# A minibinder for a MarR-family regulator

The target is a MarR-family DNA-binding transcriptional regulator from Micrococcales.

Target sequence: MELASAPLLRGRGADFSVALQALVTSMNSTAVREAILVQSGFPLPGDMPAFLLLNQLIYRTVARPTDMADAIGTGRSNVSKIVRRLEVAGLVGRMPDPEDGRQSIVGLTAAGREVAERIVAVSSSAYDVIFEDWADTDFEQLEALVVRLVANIDDRLDHAIERTSGVRLPRPVSADSTSAV

Starting binder sequence: MTFEEMMDELELDDAQREFMRKLYREAKRKGKKELFERVLEKLARKYARRKAAGDPKAQAYVYFVVFMPAILVSQ

Predicted structure:
């Protein structure tokens, strides 16, 4: 039996699709996430669920346990156990929800903030090496275009990325934001 | 250059070394031992050149060096 070898992705957007798939798959791998966990000196060695939940607190405007459970692909009872481990380690605490004072949300303690800052510094330093030979204008253009892509997806899909990630990015100002489909 | 000599050249701390040993074991299980060693040796030599040149980003390069083998093993 002969296996087909011809490319399935051809034409406009094929290189974008192939490159995006390769990038997302490689950067989201367990090994890459573990490299950040180790190099940041994360205080709960090997506790990937706790690491992932603490990372949610770096990016989210509002960190409700149920939203974070959805984001890291676990159930509500399991996220409560993860939050408890982080509380026992002194990295998180509960605080009143600024939108509804009768509810609580999860937030970083001073110690948790120091850990989060180390995570950001490790990641930022590695990406600085990746982009070191880029002109500043090329990097700024890439950043703006990626932010614009996220906004275009969210405009069409009822803010799907913002709702699932809890991330709110600055909205680009564009004289021409229409795209032909 | 042996694997442990490369760790010495990169000046990795104990936690980074233990993680790199884990990655090396995974690379061997996946039949990628020689590729892993070639990539790591190239990175170690590049670190040595940056350090000798007084590159202020040499420490950032060490963080990057740990990411590259992790990507390789994840494939």
């Amino acid at each position: 039996m002969e296996l087909a070898s011809a490319p399935l992705l051809r034409g406009r957007g094929a290189d974008f699709s192939v490159a995006l798939q390769a990038l997302v798959t490689s950067m989201n791998s367990t090994a890459v996430r573990e490299a950040i966990l180790v190099q940041s000196g994360f205080p709960l060695p090997g506790d990937m669920p706790a690491f992932l939940l603490l990372n949610q607190l770096i990016y989210r405007t509002v960190a409700r346990p149920t939203d974070m459970a959805d984001a890291i692909g676990t159930g509500r009872s399991n996220v409560s156990k993860i939050v408890r481990r982080l509380e026992v380690a002194g990295l998180v605490g509960r605080m009143p929800d600024p939108e509804d004072g009768r509810q609580s949300i999860v937030g970083l303690t001073a110690a948790g903030r120091e850990v989060a800052e180390r995570i950001v510094a490790v990641s930022s330093s590695a990406y600085d090496v990746i982009f070191e030979d880029w002109a500043d204008t090329d990097f700024e253009q890439l950043e703006a275009l990626v932010v614009r892509l996220v906004a275009n997806i969210d405009d069409r899909l009822d803010h799907a990325i913002e709702r699932t990630s809890g991330v709110r990015l600055p909205r680009p100002v564009s004289a021409d934001s229409t795209s032909a489909v | 250059m042996t694997f442990e000599e490369m760790m010495d050249e990169l000046e990795l701390d104990d936690a980074q070394r233990e993680f790199m040993r884990k990655l090396y074991r995974e690379a061997k299980r996946k039949g990628k031992k020689e590729l892993f060693e070639r990539v790591l040796e190239k990175l170690a030599r590049k670190y040595a050149r940056r350090k000798a040149a007084g590159d202020p980003k040499a420490q950032a390069y060490v963080y990057f060096v740990v990411f590259m083998p992790a990507i390789l093993v994840s494939q």

All structures and binding outcomes are computed predictions rather than measurements.

## 1. F19M+L23Y

Under F19M+L23Y, predicted binding to the target is worse. In the starting design, binder Phe19 lies against target Glu34, Ala35 and Val38, while Leu23, also on the binder's second helix, grazes target Ala31. The candidate cannot be placed reliably. Loss of the ring or crowding by tyrosine could be responsible, and both mutations are dropped.

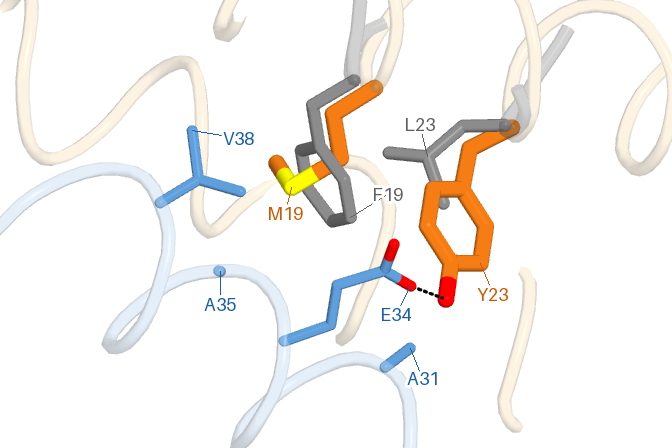
F19M+L23Y near target Ala31, Glu34, Ala35 and Val38, with old side chains gray, new ones orange and target residues blue. Dashes in these pictures mark polar contacts in a single prediction; the description keeps to bonds found in a majority of the models.

## 2. F67M+A70R

Predicted binding by the F67M+A70R variant trails that of the running best. On the binder's fourth helix, Phe67 covers target Ala35, Ile36 and Ala126, and Ala70 meets target Ala31 and Val32. No dependable complex emerges. A long, charged arginine seems ill suited to this nonpolar surface, though methionine may share the blame.

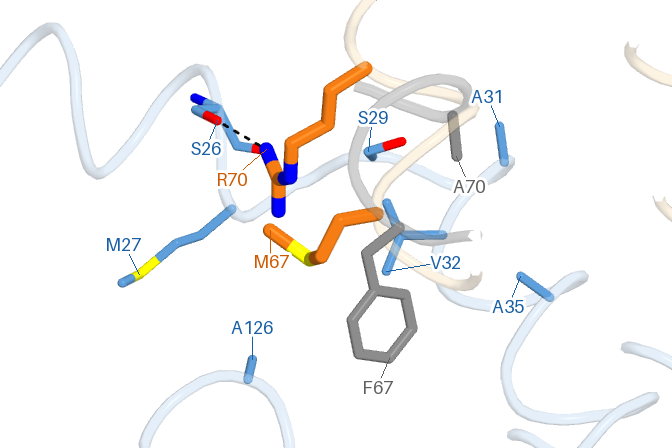
F67M+A70R near target Ala31, Val32, Ala35 and Ala126.

## 3. F67P

The binder with F67P is a weaker predicted hit than the running best. Its placement is uncertain, so new contacts cannot be assigned. Proline probably offers too little side chain to cover target Ala35, Ile36 and Ala126, and its missing backbone NH may disturb the binder's helix.

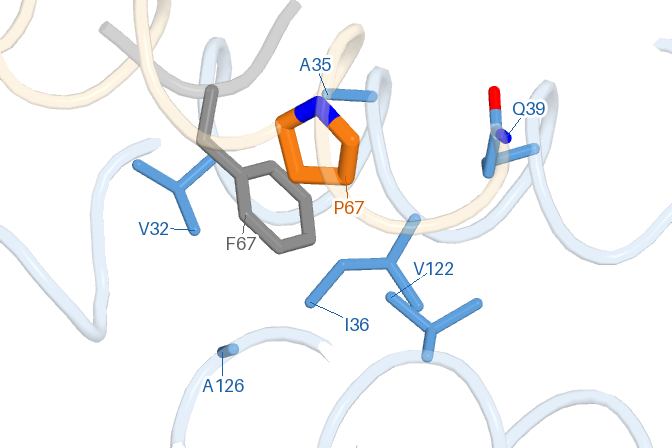
F67P near target Ala35, Ile36 and Ala126.

## 4. A58L

A58L is predicted to be favorable for binding, and the candidate becomes the running best. Binder position 58, on the fourth helix, makes no persistent target contact as either alanine or leucine. The contacts do not explain the gain, although leucine might improve packing within the binder.

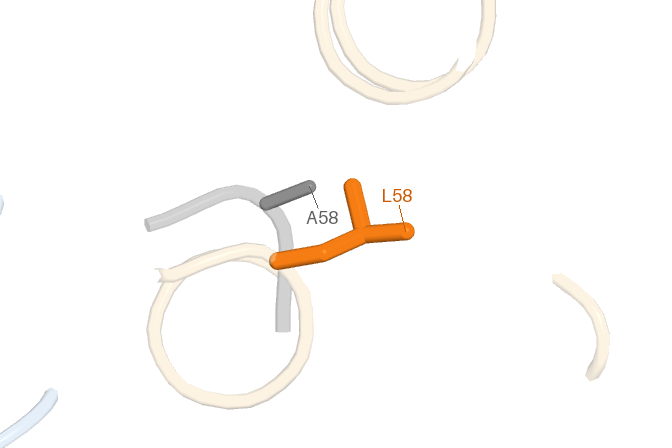
A58L, with no target residue near enough to draw.

## 5. A60F

Following A60F, the target is expected to be bound less well than by the running best. Binder Ala60, on the fourth helix, rests against target Ser125, and phenylalanine finds only the same partner. A large ring opposite this small polar residue may add bulk without useful burial, so alanine stays.

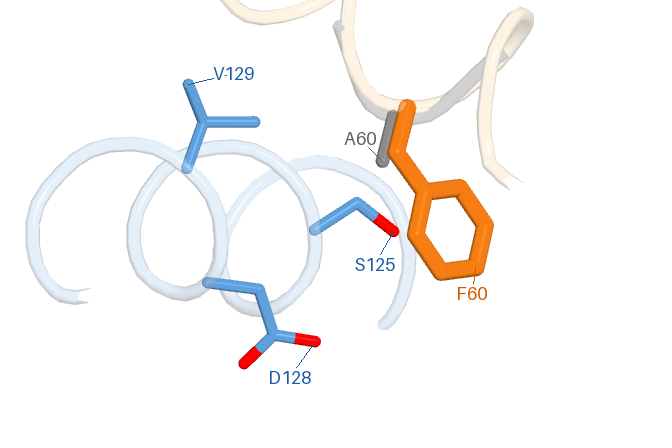
A60F near target Ser125, Asp128 and Val129.

## 6. R50K+F67H

With R50K+F67H engineered in, the binder is predicted to be a looser partner. In the running best, binder Arg50 on the third helix forms a salt bridge with target Glu132, and binder Phe67 contacts target Val32, Ile36 and Ala126. The candidate has no trustworthy binding geometry. Lysine keeps the charge with shorter reach, and histidine brings polarity to a hydrophobic patch. Either could be costly.

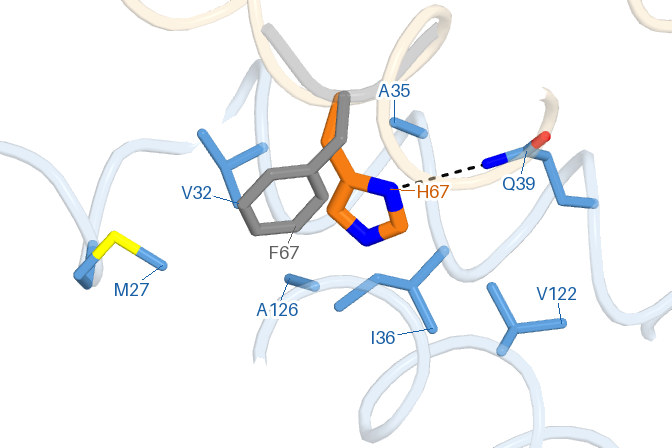
F67H near target Val32, Ile36 and Ala126.

## 7. A70I

Under A70I, predicted binding is far worse. Binder Ala70 fits against target Ala31 and Val32, whereas the isoleucine candidate cannot be positioned with confidence. Since both side chains are nonpolar, the likely problem is room for a larger, branched group. This reading also fits the earlier result with arginine here.

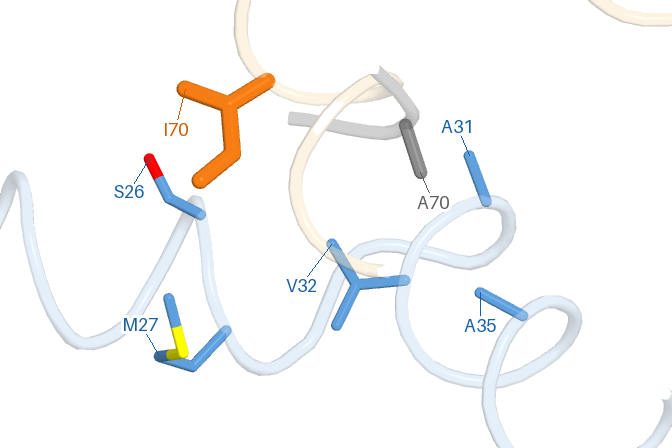
A70I, overlaid on the earlier design's pose, near target Ala31 and Val32.

## 8. Y61V+S74A

Modelled binding by the Y61V+S74A variant falls short of the running best. On the binder's fourth helix, Tyr61 leans on target Val129, while Ser74 only brushes target Ser29. The new complex is too uncertain to read. Valine may be too short to replace the ring, but the loss of the serine hydroxyl is not tested separately.

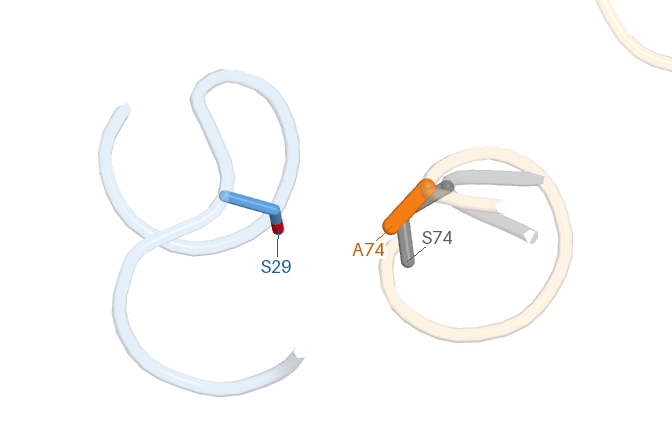
S74A near target Ser29.

## 9. Q59E

The binder with Q59E is predicted to be a hit comparable to the running best. Neither glutamine nor glutamate at binder position 59, on the fourth helix, engages the target consistently, which may explain why the added charge matters little. The mutation is not kept.

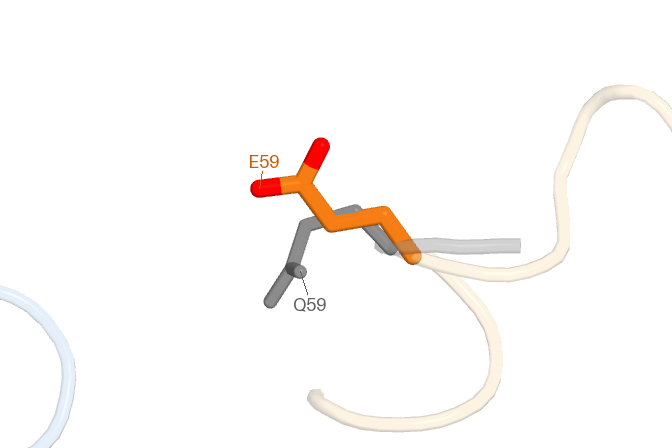
Q59E, with no target residue in drawing range.

## 10. F19L+L23M

F19L+L23M is computed to be unfavorable for binding. Binder Leu19 retains the phenylalanine's partners, target Glu34, Ala35 and Val38, and binder Met23 touches target Ala31 more fully than leucine does. The contacts alone do not account for the decline. Both pairs that remove Phe19 fare worse, suggesting that its broad ring is useful, but both also alter position 23.

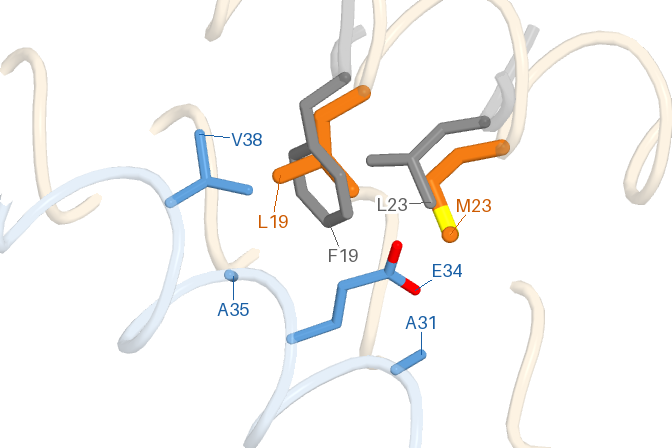
F19L+L23M near target Ala31, Glu34, Ala35 and Val38.

## 11. Y63N

Following Y63N, the target is predicted to be bound worse than by the running best. Binder Tyr63, on the fourth helix, makes a backbone hydrogen bond to target Gln39 and lies against target Gln39, Val122 and Ser125. Asparagine hydrogen-bonds to Gln39 and Ser125 but loses that packing, while binder Gln16 now presses against Gln39. The polar contacts apparently fail to repay the lost aromatic surface.

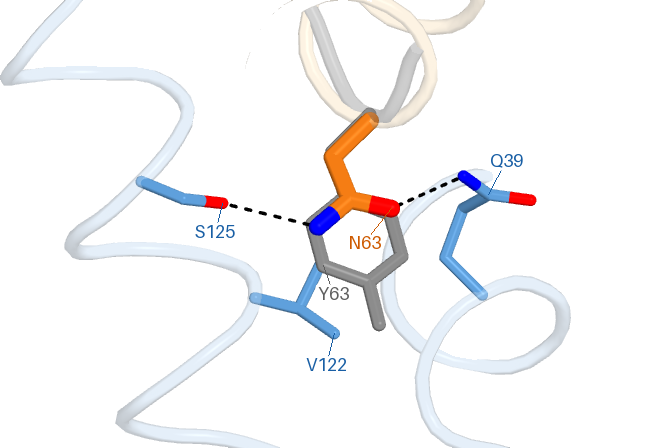
Y63N near target Gln39, Val122 and Ser125.

## 12. L43F+P69M

With L43F+P69M engineered in, the binder is predicted to be a far tighter partner, and it becomes the running best. Neither binder position holds a steady target contact before or after. Binder Phe67, however, trades target Ile36 for Ile130. Removing proline may regularize the fourth helix, and Phe43 on the third may firm up the fold, but their contributions cannot be separated.

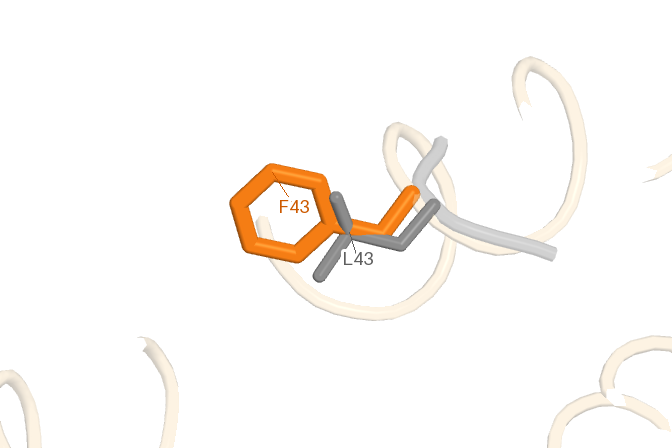
L43F, with no target residue close enough to show.

## 13. Q59E

Under Q59E, now made in the updated running best, predicted binding is essentially unaffected. Binder position 59 again has no lasting contact with the target and appears to tolerate either an amide or an acid. Glutamine stays.

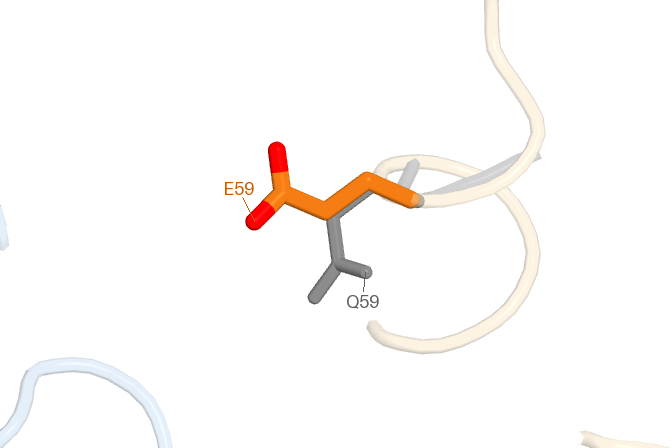
Q59E, with no target residue near enough to draw.

## 14. F3L

Predicted binding by the F3L variant resembles that of the running best. Binder position 3, on the first helix, has no regular target partner with either side chain, so its ring seems dispensable for recognition. The mutation is not carried forward.

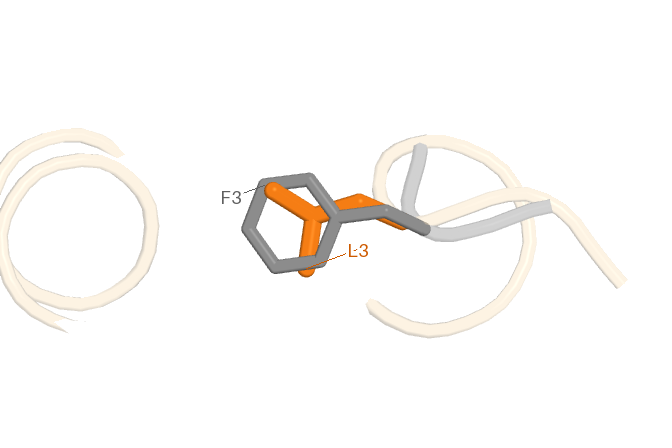
F3L, with no target residue in drawing range.

## 15. L35E+F67Y

The binder with L35E+F67Y is a stronger predicted hit and becomes the running best. Binder position 35, on the third helix, makes no steady target contact in either form. At binder position 67, tyrosine keeps target Val32 and Ala126, exchanges Met27 and Ile130 for Ile36 and Tyr127, and hydrogen-bonds to Tyr127. Binder Lys22 also gains packing against target Glu34. Tyrosine plausibly suits a hydrophobic patch with a polar edge, but neither mutation can be credited alone.

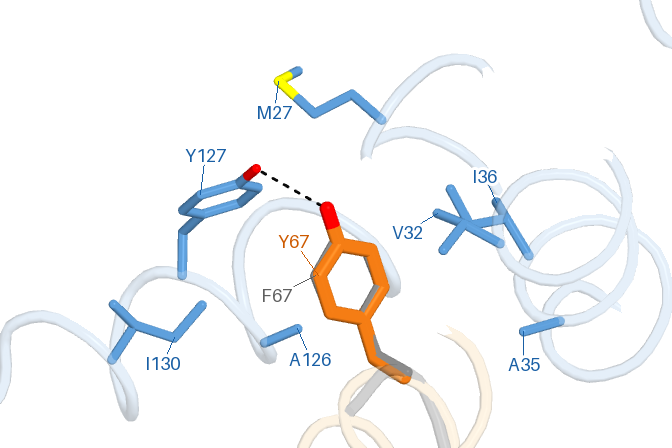
F67Y near target Met27, Val32, Ile36, Ala126, Tyr127 and Ile130.

## 16. Y67I

Y67I has no appreciable predicted effect on binding. Binder Ile67 keeps only target Ile36, giving up Val32, Ala126 and Tyr127 along with the hydrogen bond, and binder Lys22 no longer lies against target Glu34. The contacts do not explain this tolerance, which suggests that neither the ring nor its hydrogen bond is essential in this background. Tyrosine is retained.

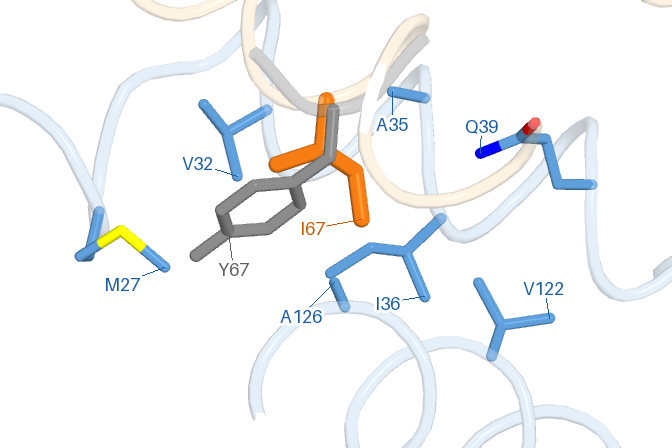
Y67I near target Val32, Ile36 and Ala126.

## 17. A60E+I71R

Following A60E+I71R, the target is expected to be bound less well than by the running best. Binder Glu60 contacts target Ser125, as alanine does. Further along the fourth helix, Arg71 abandons isoleucine's contact with target Val32 to touch and hydrogen-bond with target Ser26. Binder Tyr63 gains packing with target Ser125, but binder Tyr67 loses its packing against target Ile36 and Tyr127. Reduced hydrophobic contact or extra bulk at position 60 could explain the decline, and neither mutation is kept.

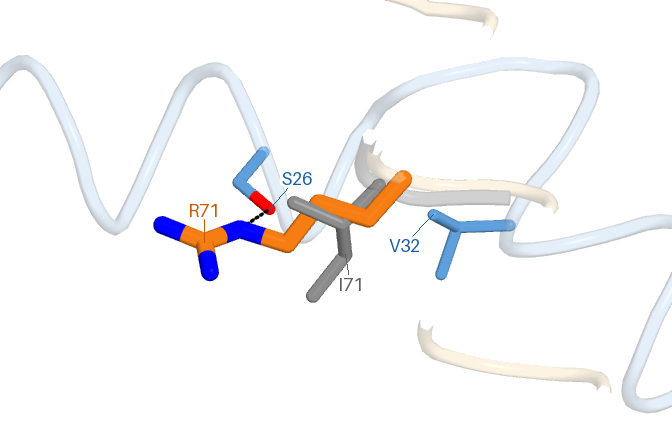
I71R near target Ser26 and Val32.

## The best design and what the target favors

The best design is candidate 15, which carries L35E+L43F+A58L+F67Y+P69M. It has a confidently modelled interface and far better predicted binding than the start.

Final binder sequence: MTFEEMMDELELDDAQREFMRKLYREAKRKGKKEEFERVLEKFARKYARRKAAGDPKLQAYVYFVVYMMAILVSQ

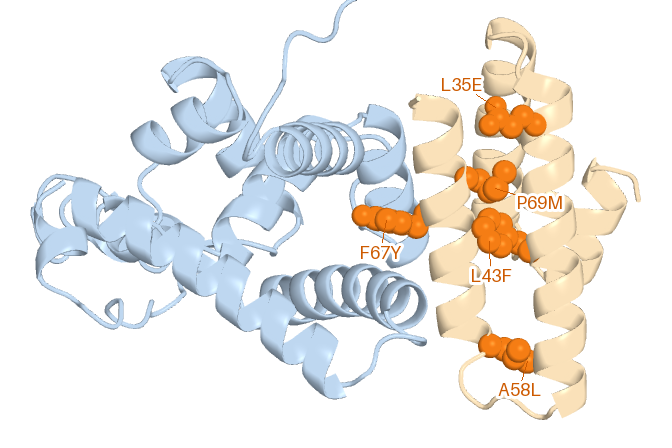
The final complex, with the target pale blue, the binder pale orange and side chains that differ from the start as orange spheres.

The predictions favor a largely hydrophobic face on the binder's fourth helix. Binder Tyr63 covers target Gln39 and Val122, while binder Tyr61, Phe64 and Met68 together cover target Ala126, Val129 and Ile130. Binder position 67 suits a sizeable hydrophobic residue near target Ile36, with tyrosine and isoleucine performing alike. Alanine is preferred at binder positions 60 and 70.

Binder Phe19 and Ile71 are worth keeping against target Val38 and Val32, respectively, though the evidence comes from paired mutations. Around the edge, binder Lys22 and Arg50 form salt bridges with target Glu34 and Glu132, and binder Gln16 and Gln75 hydrogen-bond to target Gln39 and Ser26. None of these polar contacts is tested alone.

The predictions disfavor bulk at binder positions 60 and 70, proline at 67, and trading packing for hydrogen bonds at 63. They also favor attention to residues without direct target contact, since Leu58 and the pair Phe43 and Met69 improve modelled binding, perhaps by supporting the helices that carry the interface.